Engineer: Which surface of the target does the binder cover? The target is a DUF4174 domain-containing protein from an unclassified Pelagicoccus, possibly just one domain of it.

The target sequence is MIHLIFALLSMIFHWQSFGSGSAAGSLESAQWKHRVLAYVVASDTQRDEIERTLESENAELVDRDLLLVNLGEIELETRHSLEMGPEEKKLWREFWDLGLSESRFILIGKDGGTKATQRDNLELEPFFNLIDLMPMRRAELRARDDSSQLK

The starting minibinder, 70 residues long, is MEKLREELREFLKENPGFKGSPEPLQDPQEMRDPERFVEFMEERGLTKPEDYKEARKIVQELKEEERRKQ

Here is the predicted structure of the unmutated complex.
């Protein structure tokens, strides 16, 4: 009995009726199709710098299937964003224990798991390097190469 | 489908530490089994999102079966 209850809780309890609130479906709909860079930007002062960083590396973000997800209240102009309602944003902030007063950046893999976090400043190169080590990333590059070698 | 399930069963026998994710945490020592899993999928032409979703589901079912045998 205890093992069964524990297994059920560990497998599904994050996604119960609460995940059935359509809000949780936004990140689930990205699973296996996209990696996610979720973030909170804590101040308008940082907004412009982070926007420039994201824009300057847009091709690299697209190349790795990264979608941008704003979990905070300060809006950024971004090209490849997943829209998320305020209730879902709050759910994920609570899940990652995020306030609105510190900038945070979270890398989520295609399997939906949290892979890395940064605080205060965004540095995309470490996130890109981590992604490039992943077996799925290497397989994506191989598949792209195989497509271009059709005979 | 029964063919994939049996092939995954053999894969898990050969890679008993595999946790079901082709994108592991940052630990490089945890990359070996995920890399073998991705290669397993590629060899079979199963490289689309739905293929990985299905394979992971099967892996979870197989691990649960093995636990119940104990």

Analyst: The site combines a helical stretch near the target's C-terminus with neighbouring loops and strands, mixing nonpolar and charged side chains. All structures and outcomes here are computed, not measured. The starting design, our current lead, has no reliable placement on the target.

Engineer: Does P49D, in the binder's third helix, improve binding?

Analyst: No, predicted binding declines. A rigid, nonpolar ring gives way to a negative charge, but neither version docks convincingly, so contacts cannot say why.

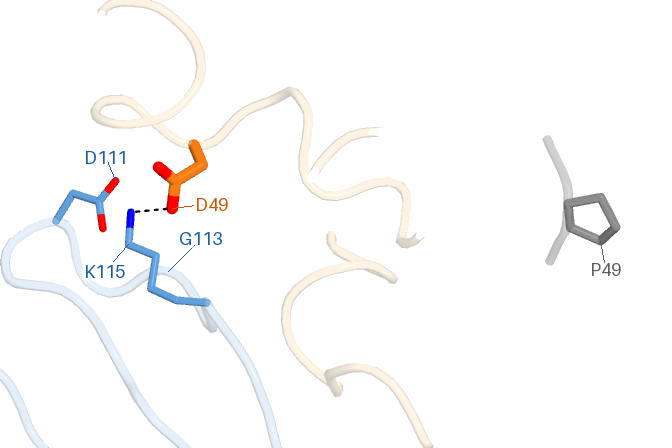
P49D near target D111 and K115, with the old binder overlaid on the new pose, the old side chain gray, the new one orange and target residues blue. Only one of the repeated predictions is pictured each time, with dashes for its possible hydrogen bonds; the description keeps to bonds found in a majority of the models.

Engineer: Does binding rise after E42N, in the second helix?

Analyst: No, it is predicted to fall. The side chain becomes shorter and neutral, and the binder's position remains uncertain.

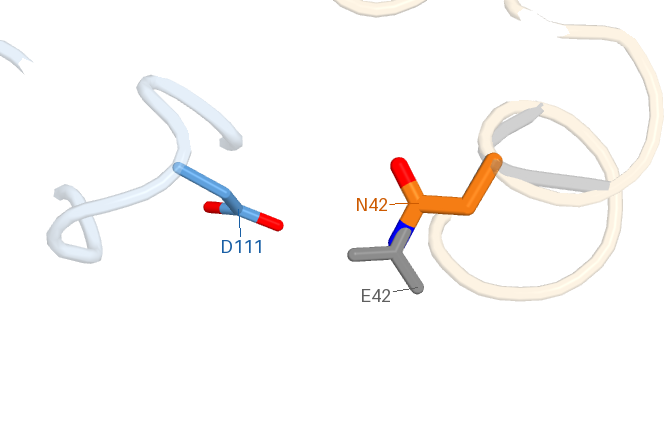
E42N near target D111, with the old binder overlaid on the new pose.

Engineer: What does S21F/P22M do to target engagement?

Analyst: Weaker engagement is expected. This adds hydrophobic bulk to the loop after the first helix and removes a proline's constraint. No dependable pose emerges, and the two effects cannot be separated.

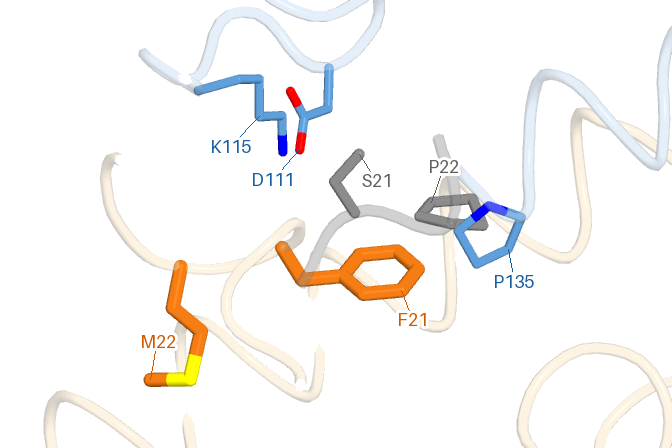
S21F/P22M near target D111, K115 and P135, with the old binder overlaid on the new pose.

Engineer: How does E42D alter recognition of the target?

Analyst: Modelled recognition worsens. Aspartate keeps the charge on a shorter arm and is less suited to helices, but there is no trustworthy interface to interpret.

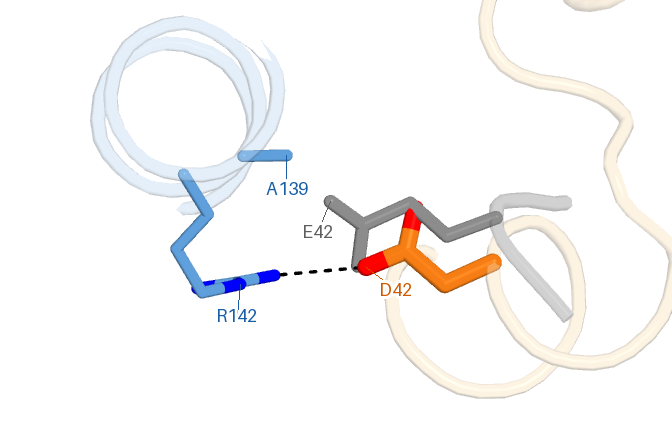
E42D beside target A139 and R142.

Engineer: Is E42M an improvement on the current lead?

Analyst: No, it is a predicted step backward. Methionine offers length without charge, and again the binder finds no settled position. All three replacements trail glutamate in this background.

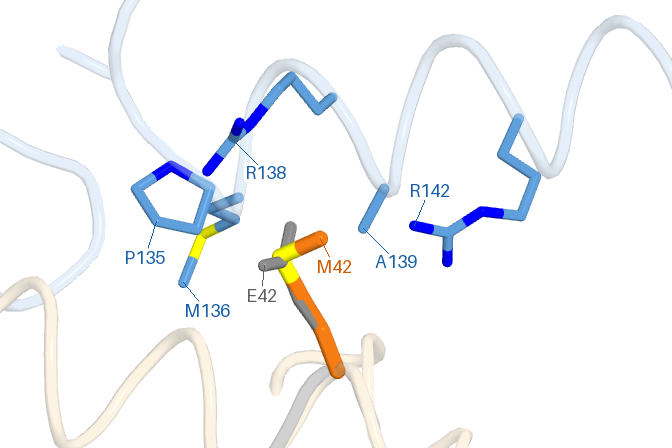
E42M near target P135, R138 and R142, with the old binder overlaid on the new pose.

Engineer: Does E23D, in the loop, give better binding?

Analyst: No, computed binding declines. The acid is a carbon shorter, but with placement unresolved, I cannot point to a lost partner.

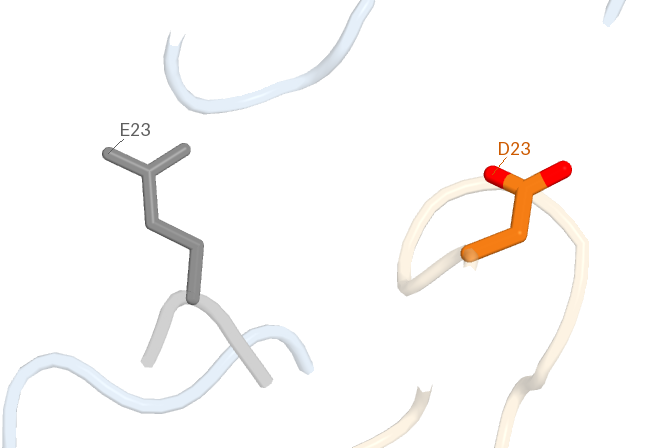
E23D, with the old binder overlaid on the new pose and no target residue close enough to draw.

Engineer: Does M31Q, in the second helix, raise binding?

Analyst: No, predicted binding stays about flat. A pose does emerge, with the polar glutamine grazing target L133 and P135, but such light contact brings no clear advantage. The starting design remains the current lead.

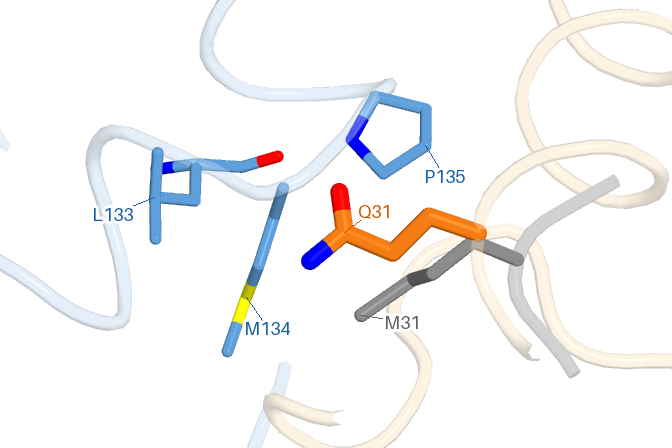
M31Q beside target L133, M134 and P135.

Engineer: What follows for engagement from V38T/P49I?

Analyst: It is probably weaker, by the prediction. The second helix gains a hydroxyl and the third a branched hydrophobic side chain. Without credible docking, neither edit can be singled out.

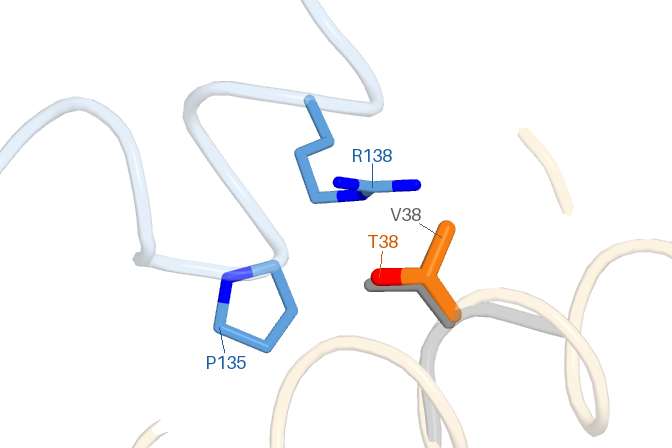
V38T near target P135 and R138, with the old binder overlaid on the new pose.

Engineer: How does Y52Q, in the third helix, affect recognition?

Analyst: Recognition worsens in the model. A broad aromatic face becomes a flexible amide, which might offer less packing surface, though no reliable contacts confirm that.

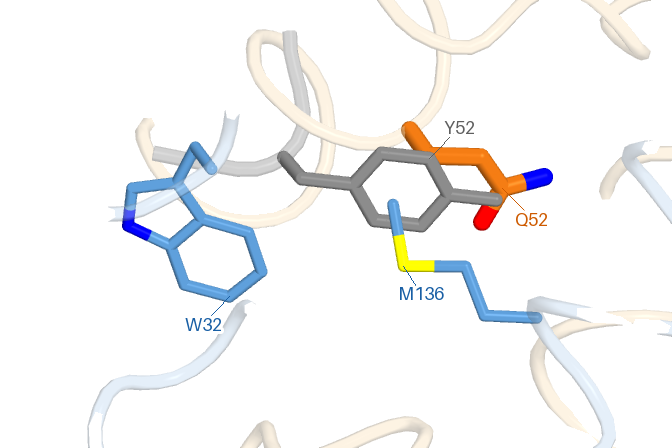
Y52Q beside target W32 and M136.

Engineer: Does L25P/Q26N, in the loop, beat the current lead?

Analyst: Yes, it is a predicted improvement and becomes the current lead. The binder now has a defined pose, with P25 brushing target K115 and N26 resting against target L130. A proline next to the binder's P24 may stiffen the loop into a suitable shape, although the credit belongs to the pair.

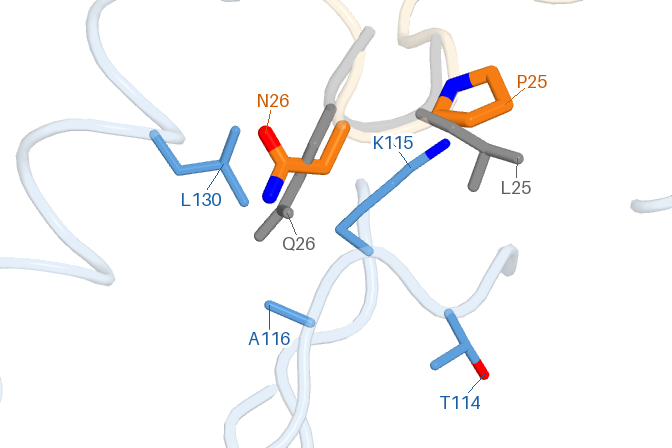
L25P/Q26N beside target T114, K115, A116 and L130.

Engineer: Is binding improved by E35Q, in the second helix?

Analyst: No, predicted binding declines. E35 lies against target P135 and forms a salt bridge with target R138. Glutamine keeps roughly the shape but drops the charge, and the pose becomes unreliable, suggesting that the charge pair helps position the binder.

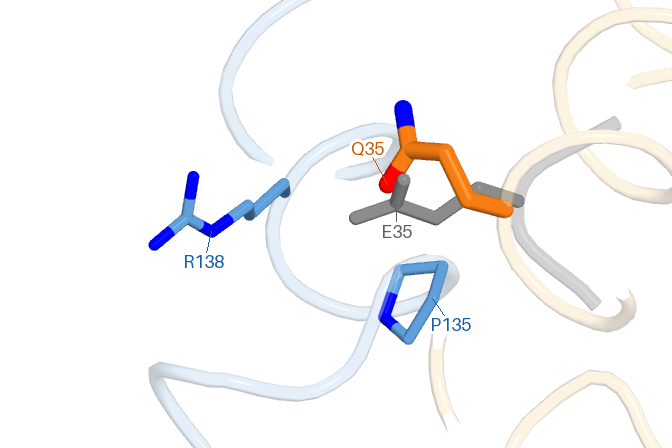
E35Q beside target P135 and R138.

Engineer: Does binding go up with R56W, in the third helix?

Analyst: Yes, predicted binding rises sharply, and this variant becomes the current lead. Both side chains contact target W32, but tryptophan presents a broad, rigid face that plausibly fits another aromatic ring better.

The pose also shifts. Binder P22 gains a backbone-to-backbone hydrogen bond with target M136, while E23 and P25 settle against target R35 and K115 respectively. Binder M31 and E35 lose their packing on target P135, and P49 leaves target W32. The benefit may therefore come partly from reseating the loop.

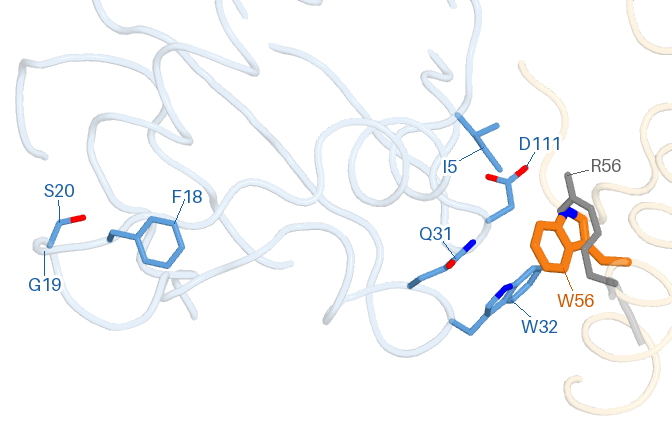
R56W among target residues including Q31, W32 and D111.

Engineer: What is the consequence of E23K for engagement?

Analyst: Much weaker engagement is predicted. E23 nestles among target R35, K110, M134 and M136. It makes a salt bridge with R35 and a hydrogen bond to the K110 backbone, and its own backbone bonds to K115. With lysine, the binder no longer docks reliably. Although the acidic target E140 is close by, this spot apparently needs a negative charge to meet its basic residues.

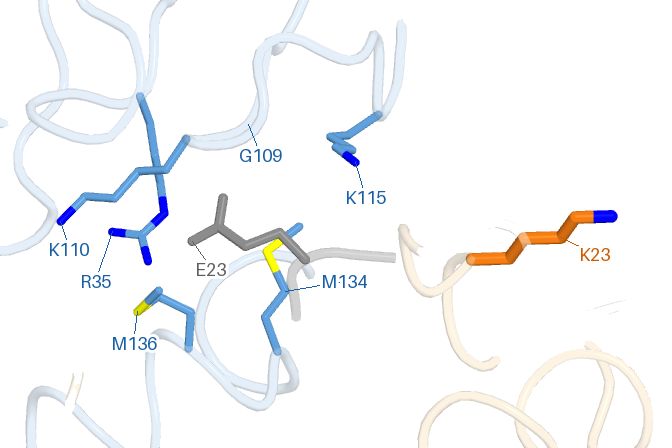
E23K near target R35, K110, K115 and M136, with the variant overlaid on the earlier design's pose.

Engineer: How does recognition change with P22G/K53Q, in the loop and third helix?

Analyst: It is predicted to worsen. P22 packs against target W32 and M136 and bonds to the M136 backbone, whereas glycine makes a backbone hydrogen bond to target K115 instead. Q53 still touches W32, as the lysine does.

In the shifted pose, binder S21 takes over the M136 backbone bond but loses its bond to target D111. Binder F18 reaches target P135, and E23 trades its R35 salt bridge for packing against K115. A loosened loop slipping along the site is a plausible cause, though K53Q may contribute.

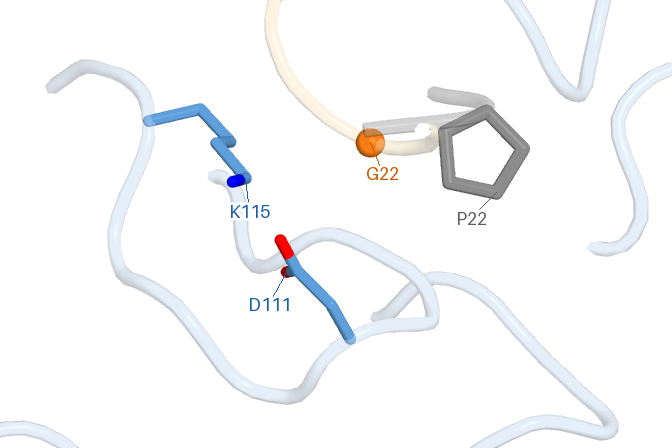
P22G near target D111 and K115, with the old binder overlaid on the new pose.

Engineer: Would K53D/W56Y be an advance on the current lead?

Analyst: No, it is a large predicted step backward. Both positions still touch target W32, and D53 even adds a hydrogen bond to it. But the binder moves: E23, P25 and T47 lose their packing against target R35, K115 and R142 respectively. New contacts, including binder E35 with target P135 and P49 with W32, do not compensate. The smaller ring, the reversed charge or both may undo the seating seen with tryptophan.

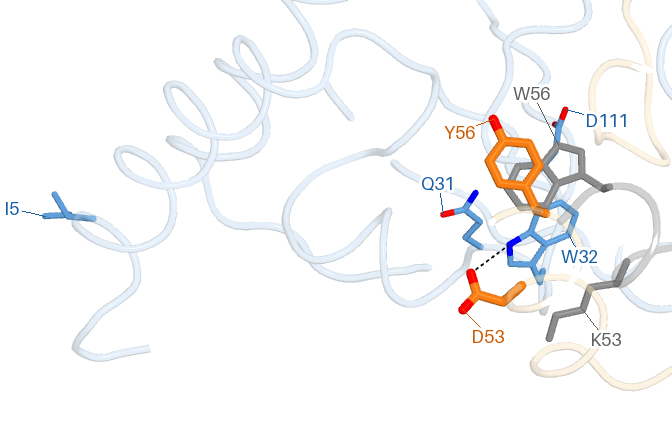
K53D/W56Y beside target Q31, W32 and D111.

Engineer: Does S21Y/T47W, changing two loop positions, bind better?

Analyst: No, predicted binding declines steeply. S21 hydrogen-bonds to target D111, while tyrosine only skims D111 and K115. W47 keeps threonine's contact with target R142 and adds A143, but nearby binder P49 loses touch with target M136. The bulk may disturb a close fit, though either edit could be responsible.

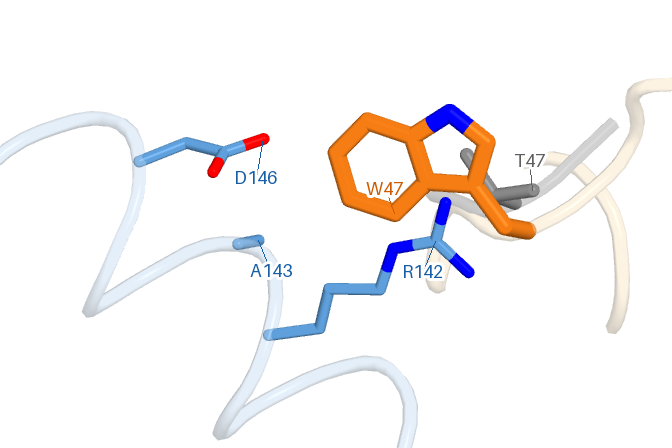
T47W beside target R142, A143 and D146.

Engineer: Does binding increase after P34G, in the second helix?

Analyst: Yes, it rises in the prediction, making this the current lead. Proline presses against target P135, whereas glycine scarcely reaches it, so the contacts alone do not explain the gain. Removing the ring might relieve crowding or let the helix adjust.

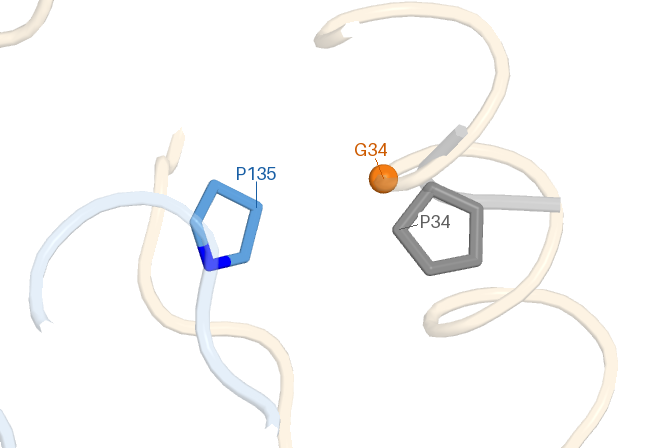
P34G beside target P135.

Engineer: What should we expect of engagement with M31R/E42D?

Analyst: Probably no real change, according to the model. Position 31 only grazes target L133 with either side chain, and aspartate preserves glutamate's salt bridge to target R142. E42D alone fares worse in the starting design, so its tolerance here seems to depend on context. Neither edit is kept.

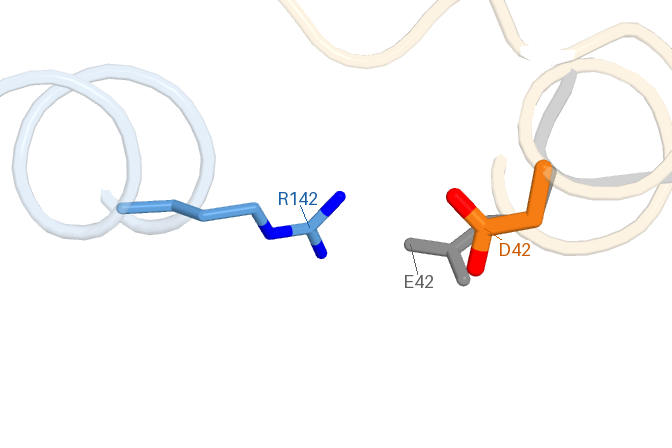
E42D beside target R142.

Engineer: How does P49Y alter the way the binder recognises the target?

Analyst: Predicted recognition worsens. Proline fits against target M136, A139, E140 and A143. Tyrosine gains hydrogen bonds to target K110 and E140 but leaves both alanines, and the pose shifts. Binder P24, P25 and T47 lose their packing against target M134, K115 and R142 respectively, despite gains elsewhere such as Y52 meeting target W32. A compact residue seems to suit this shallow helical face better.

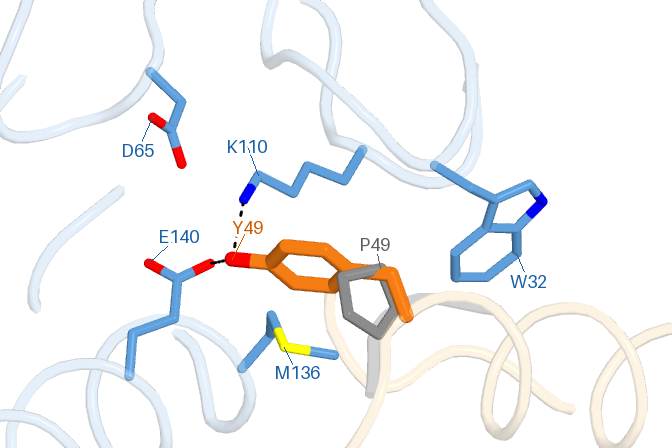
P49Y near target K110, M136 and E140, with the old binder overlaid on the new pose.

Engineer: Which design comes out best overall?

Analyst: The one carrying L25P/Q26N/P34G/R56W. It has a confidently modelled interface and is predicted to bind far better than the start.

Its sequence is MEKLREELREFLKENPGFKGSPEPPNDPQEMRDGERFVEFMEERGLTKPEDYKEAWKIVQELKEEERRKQ

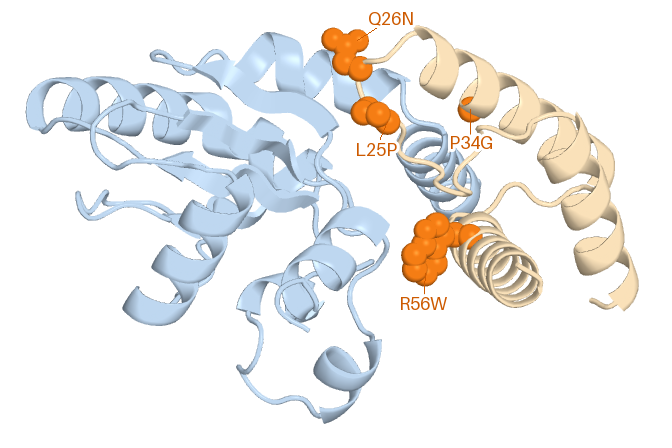
The whole final complex, with the target pale blue, the binder pale orange and side chains that differ from the start as orange spheres.

Engineer: So what does this target want from a binder?

Analyst: The predictions favor tryptophan at binder position 56, meeting target W32 alongside K53 and P22. They also favor a proline-rich loop, with P22 and N26 bonding backbone to backbone with target M136 and K115, and a small, polar S21 reaching target D111.

Acidic side chains belong opposite the target's arginines: E23 with R35, E35 with R138, and glutamate, or possibly aspartate, at 42 with R142. Binder V38, P49 and Y52 supply nonpolar packing along the target helix from P135 to A143, while glycine is preferred to proline at 34. Position 31 appears tolerant.

The predictions argue against reversing the charge at 23, neutralising 35 or putting a bulky ring at 49. They also disfavor P22G/K53Q, K53D/W56Y and S21Y/T47W, though only as pairs. Above all, they warn against gaining a local hydrogen bond at the cost of the binder's overall seating.